The target was an HTH hxlR-type domain-containing protein.

Target sequence: MVEFLCGLDAAVAVVGGKWKPLILWALSVEPRRTGELRRELSGVSEKVLTQQLRELERDGVVHREIHQQVPPKVVYRLTRKGAALDRALRPLGEWGEEHMDAIREVRA

Starting nanobody sequence: DVQLVESGGGLVQAGGSLRLSCAASGFDFDLHDLYWGRQAPGKGREWVSFIGLGSDDTAYASSVKGRFTISRDNAKNTLYLQMNNLKPEDTALYYCAKENFSADEDDLLSWGQGTQVTVSS

All structures and binding effects were computed rather than measured, and may be mistaken.

## Design 1: S102D

In the starting nanobody, which served as the current lead, CDR3 residue S102 made a backbone hydrogen bond to target R33. The predicted outcome of S102D for target engagement was essentially no change. D102 formed a salt bridge with target R38, and binder E99 another with target R33, but lost packing at binder Y35 and A103 may have offset these gains.

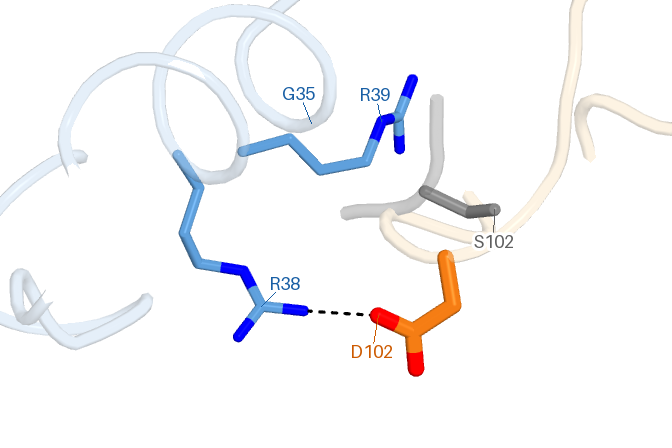
S102D beside target G35, R38 and R39, with the old side chain gray, the new one orange and target residues blue. In every panel, a dashed line is a polar contact in that particular model; the text follows the consensus of the predictions, so the two can differ.

## Design 2: E99D+S102D

S102D was next paired with shortening of CDR3 residue E99, which had hydrogen-bonded to target T34. The binder's modelled hold was about the same, and neither edit was kept. D99 had no stable contact, while D102 bridged to target R38 and made a backbone hydrogen bond to R39, so loss and gain may have cancelled.

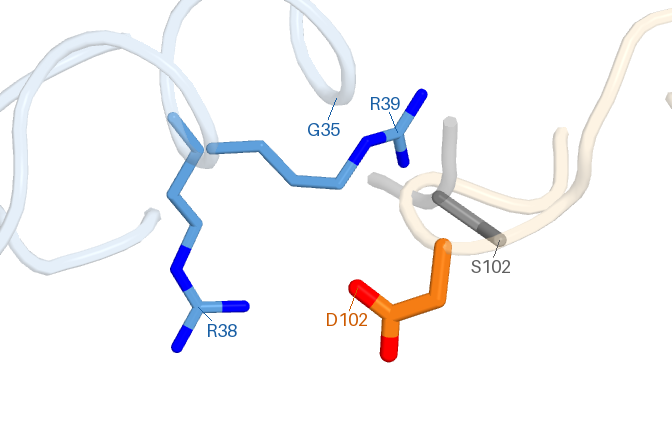
S102D in this double edit, with target G35, R38 and R39.

## Design 3: S102M+A103P

Binder S102 and A103 both made backbone hydrogen bonds to target R33, and A103 lay against target E36 and R39. Editing both was predicted to destabilize the complex. The binder could not be placed reliably, so contacts offered no explanation.

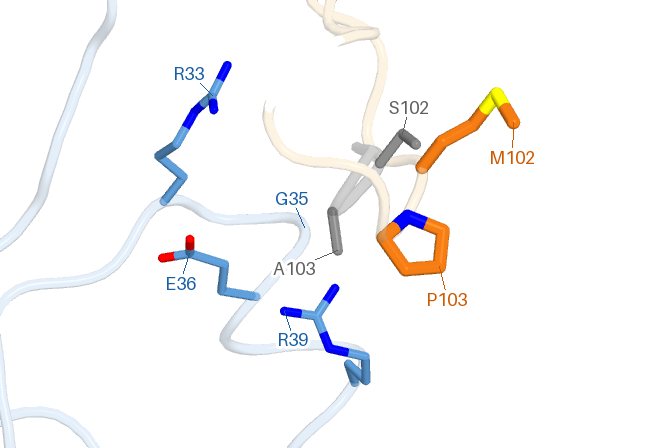
S102M+A103P with target R33, G35, E36 and R39.

## Design 4: L31I

CDR1 residue L31 rested on the target's helical residues K47 and T50. The sequence containing L31I was predicted to bind far more tightly and became the current lead. I31 packed against target E46 and T50, and binder Y35 gained contact with target P71. Branching closer to the backbone may have fitted this helix better while keeping the side chain nonpolar.

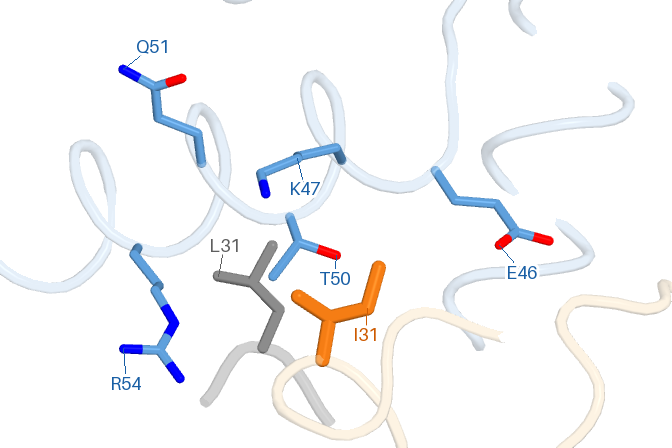
L31I with target E46, K47, T50, Q51 and R54.

## Design 5: F101M+A103P

In CDR3, F101 contacted target T34 and E46, while A103 met target E36 and R39 and made a backbone hydrogen bond to R33. By prediction, F101M+A103P favored complex formation, and both edits joined L31I in the current lead.

M101 kept the packing and added a backbone hydrogen bond to target R38. P103 lay against target R38 and R39, with a backbone hydrogen bond to the latter, and binder E99 gained bonds to target R33 and T34. Flexible methionine and rigid proline may together have reseated the loop, although neither edit was tested alone.

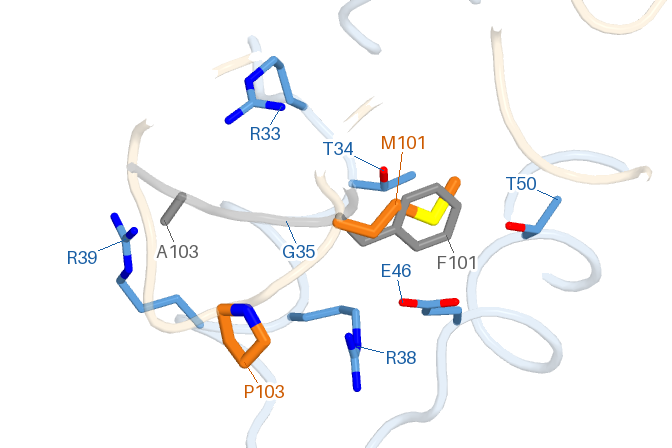
F101M+A103P with target residues including T34, R38, R39 and E46.

## Design 6: D107T+L108D

CDR3 residue D107 only grazed target R33, whereas its neighbor L108 packed against target R33 and K73. The computed outcome of D107T+L108D for target engagement was a large loss. T107 made no lasting contact, and D108 formed a salt bridge with target R33 while binder E99 lost its own. The pair may simply have traded one bridge for another at the cost of leucine's nonpolar surface.

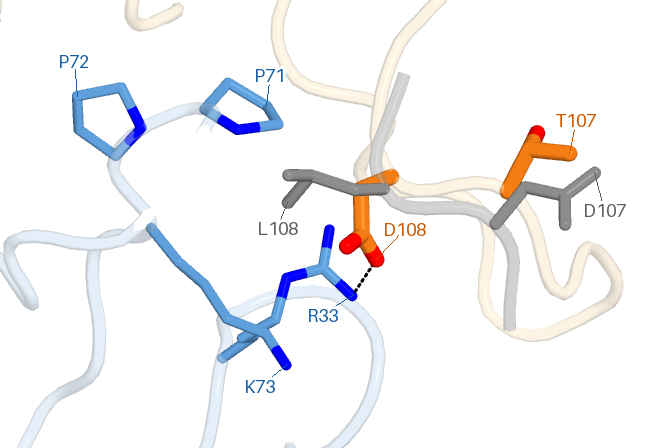
D107T+L108D with target R33, P71, P72 and K73.

## Design 7: E99T+E105D

Binder E99 held a salt bridge to target R33 and a hydrogen bond to T34, and binder E105 made a backbone hydrogen bond to target R39. In the E99T+E105D variant, the predicted hold on the target was far weaker. Neither shorter residue kept a stable contact, and binder N100 and D106 lost their bonds to target R33 and R39, respectively. This suggested disruption of a polar network across CDR3.

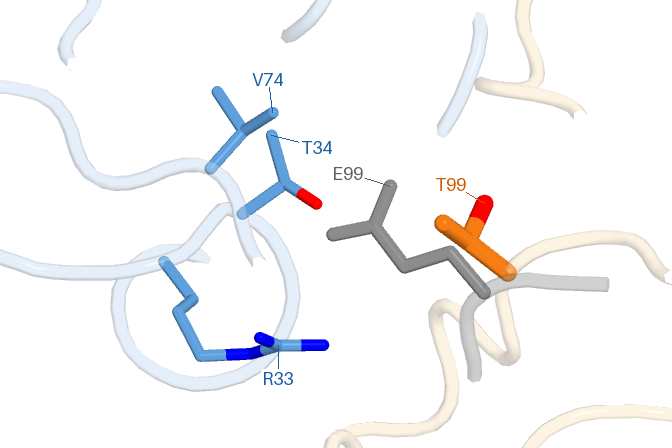
E99T with target R33, T34 and V74.

## Design 8: D104Y

CDR3 residue D104 made only marginal contact with target R39. Replacing it with tyrosine destabilized the modelled complex. Y104 merely brushed target R33 and R39, and amid other shifts binder Y35 and W47 lost packing on target P71 and V70, respectively. The bulky ring may have disturbed the pose without finding a surface of its own.

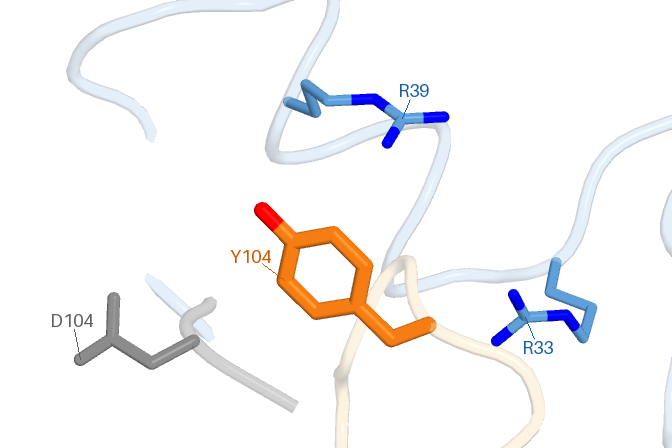
D104Y with target R33 and R39, the previous binder overlaid on the new pose.

## Design 9: L109H

L109, late in CDR3, lay just within reach of target P71. The prediction was that L109H likely disfavored complex formation. H109 packed against that proline, but binder W47 lost contact with it and binder Y35 lost its hydrogen bond to the target P72 backbone. These losses may have outweighed the added contacts.

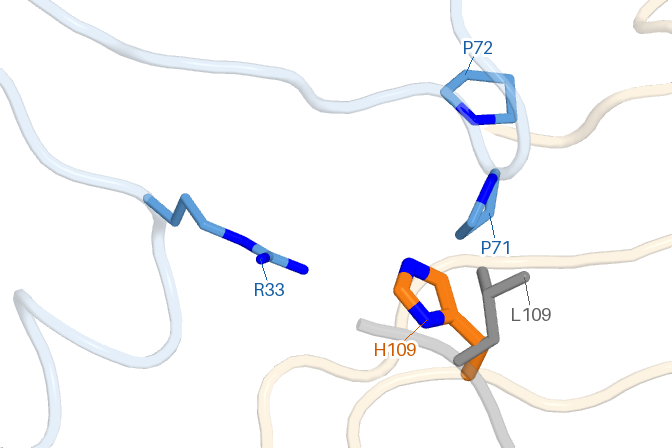
L109H with target R33, P71 and P72.

## Design 10: H32Y+L108P

CDR1 residue H32 lightly touched target E46, and binder L108 rested on target R33 and K73. The predicted result of H32Y+L108P was a large loss of engagement. Y32 hydrogen-bonded to target E46, but P108 retained only target R33, and binder Y35 lost its packing on target P71 and its bond to P72. Proline may have distorted CDR3, though the two edits were not separated.

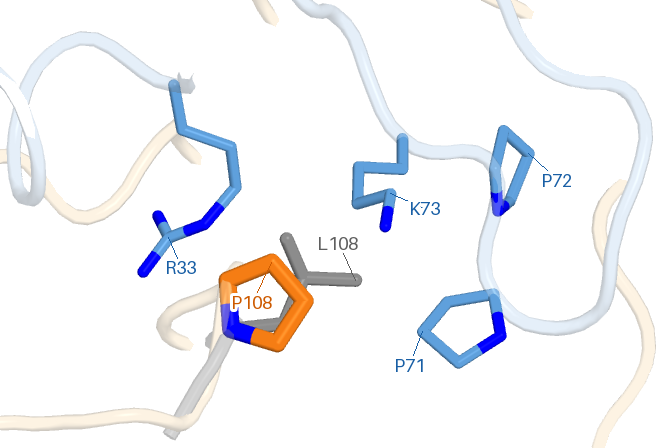
L108P with target R33, P71, P72 and K73.

## Design 11: D57E

CDR2 residue D57 formed a salt bridge with R64 on a target strand. In the D57E variant, the binder's computed hold was stronger, and this design became the current lead. E57 kept the bridge and also reached target I66, while binder L53 gained packing on target R64. The extra methylene probably supplied reach and nonpolar contact without sacrificing charge.

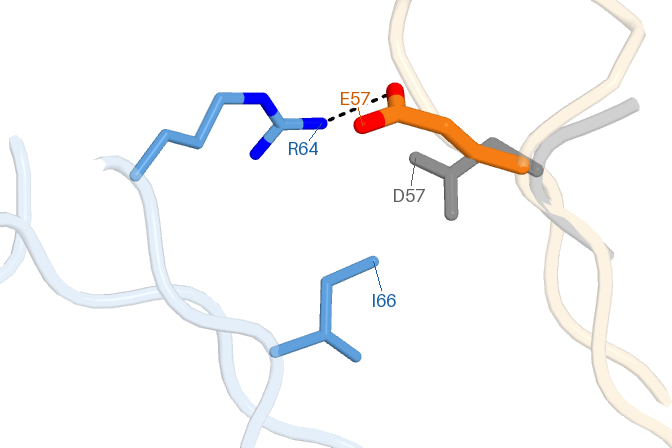
D57E with target R64 and I66.

## Design 12: L109V

Binder L109, still only skimming target P71, was shortened to valine. The edit was predicted to destabilize the complex. V109 had no persistent contact, and although binder L108 now met target P71, binder E99 lost its bridge to target R33. As with histidine, the cost seemed indirect, suggesting that leucine helped position other interface residues.

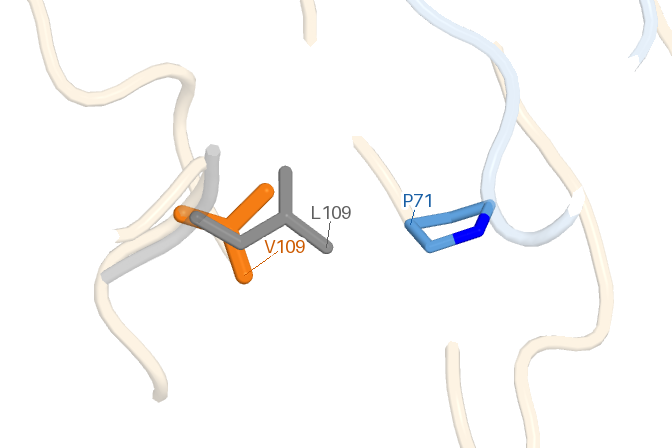
L109V with target P71.

## Design 13: H32R

Binder H32 had only slight contact with target E46. The sequence containing H32R bound more loosely in the model. R32 formed a salt bridge with that glutamate, but binder E105 lost its backbone hydrogen bond to target R39. As in the design containing H32Y, a new bond here may not have repaid losses elsewhere.

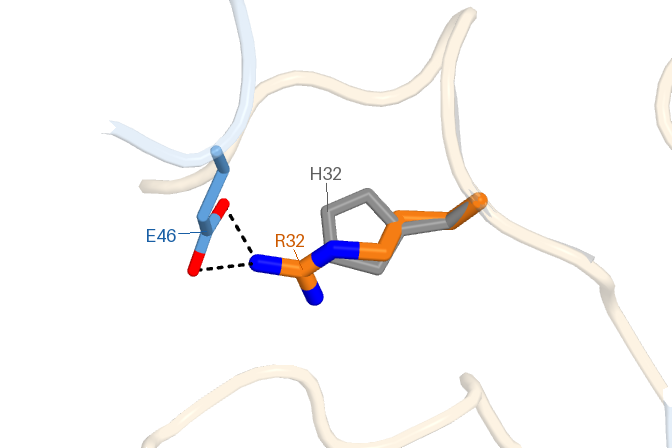
H32R with target E46.

## Design 14: F50Y

CDR2 residue F50 sat against target I66, P72 and V74. F50Y was expected to disfavor complex formation. Y50 touched the same residues, so the contacts did not explain the result. One possibility was that the added hydroxyl was poorly accommodated in this nonpolar patch.

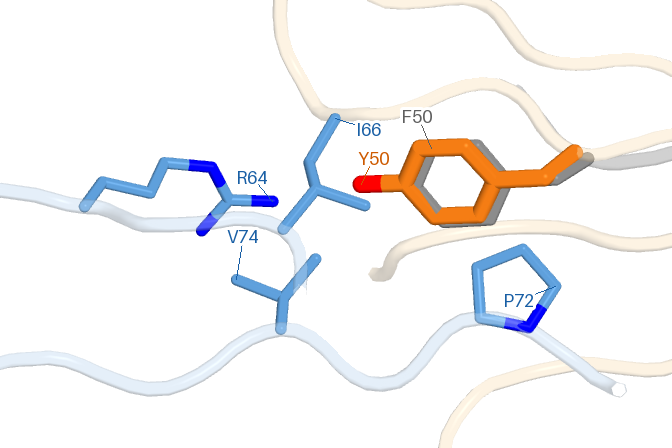
F50Y with target R64, I66, P72 and V74.

## Design 15: I31Y

Binder I31 packed against target E46 and T50. The modelled outcome of I31Y for target engagement was a loss. Y31 lay further along the helix, on target T50 and R54. Both leucine and tyrosine lacked isoleucine's packing on target E46, suggesting that shape mattered more than size here.

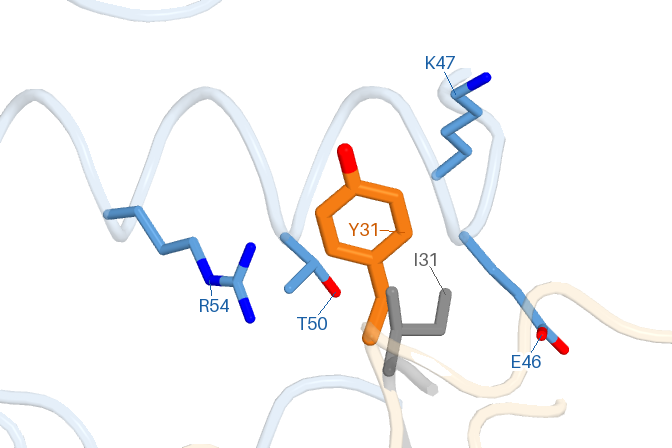
I31Y with target E46, K47, T50 and R54.

## Design 16: D33Y

CDR1 residue D33 formed a salt bridge with target R64 and touched target V74. With D33Y, the predicted hold on the target was weaker. Y33 kept the valine contact and hydrogen-bonded to target Y76, but target R64 lost both the bridge and its packing with binder L53. A neutral hydrogen bond apparently could not replace the charge pair.

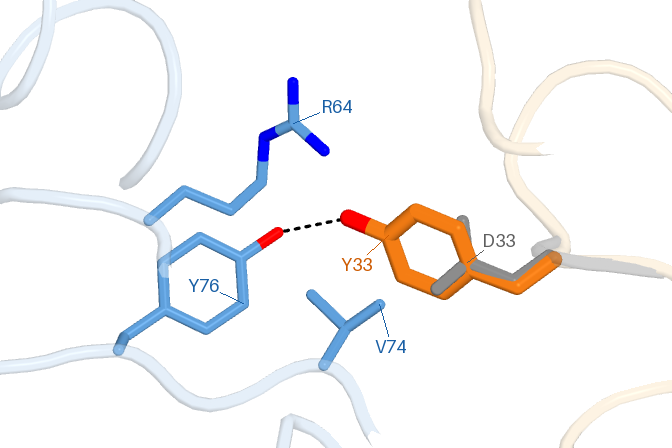
D33Y with target R64, V74 and Y76.

## Design 17: D33W+E99A

Binder D33 and E99 formed salt bridges with target R64 and R33, respectively. D33W+E99A was predicted to destabilize the complex greatly. No dependable binding geometry emerged, so the new contacts were unknown. Removing both charges was a plausible cause, as was the bulk of tryptophan.

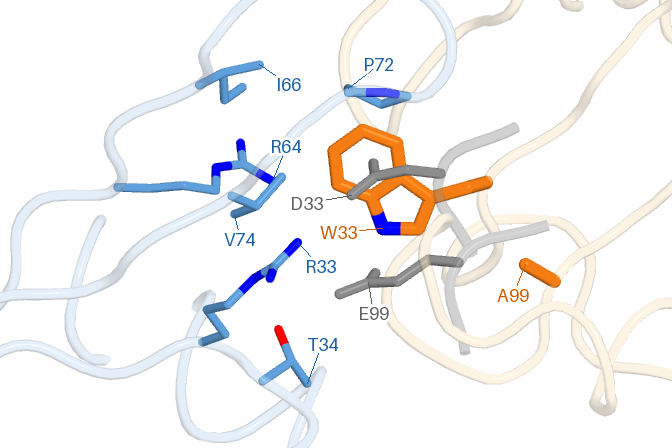
D33W+E99A with target R33, T34, R64, I66, P72 and V74.

## Final design and target preferences

Design 11, carrying L31I+D57E+F101M+A103P, was the best overall. It was predicted to bind far better than the starting nanobody, and its interface was modelled with confidence.

Final sequence: DVQLVESGGGLVQAGGSLRLSCAASGFDFDIHDLYWGRQAPGKGREWVSFIGLGSDETAYASSVKGRFTISRDNAKNTLYLQMNNLKPEDTALYYCAKENMSPDEDDLLSWGQGTQVTVSS

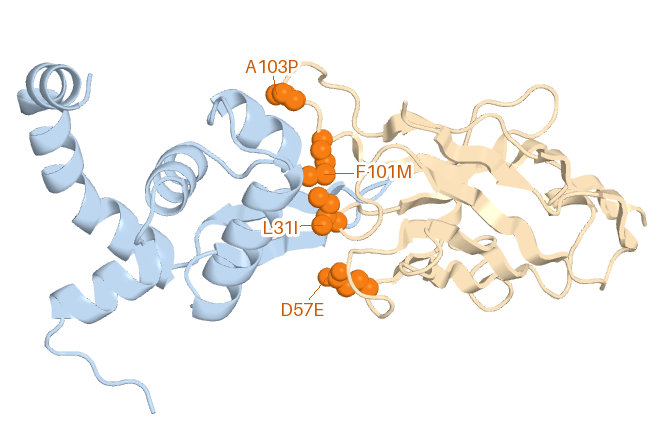
The final complex, with the target pale blue, the binder pale orange and side chains differing from the start as orange spheres.

The predictions favored acidic binder residues facing the target's arginines: D33 and E57 at target R64, E99 at target R33, and D106 at target R39. They also favored well-fitted nonpolar side chains, with isoleucine at binder position 31 against target E46 and T50, and phenylalanine at binder position 50 against target I66, P72 and V74. Binder Y35 and W47, never edited, laid aromatic rings on the target loop around P71 and P72. In CDR3, the preferred combination was M101 with P103, along with leucines at 108 and 109.

The predictions argued against tyrosine at binder positions 31, 33, 50 and 104, arginine at 32, and histidine or valine at 109. The largest predicted losses came from double edits that removed the charge of binder E99 or replaced binder L108. A new salt bridge or hydrogen bond was often insufficient when existing contacts were lost along the way.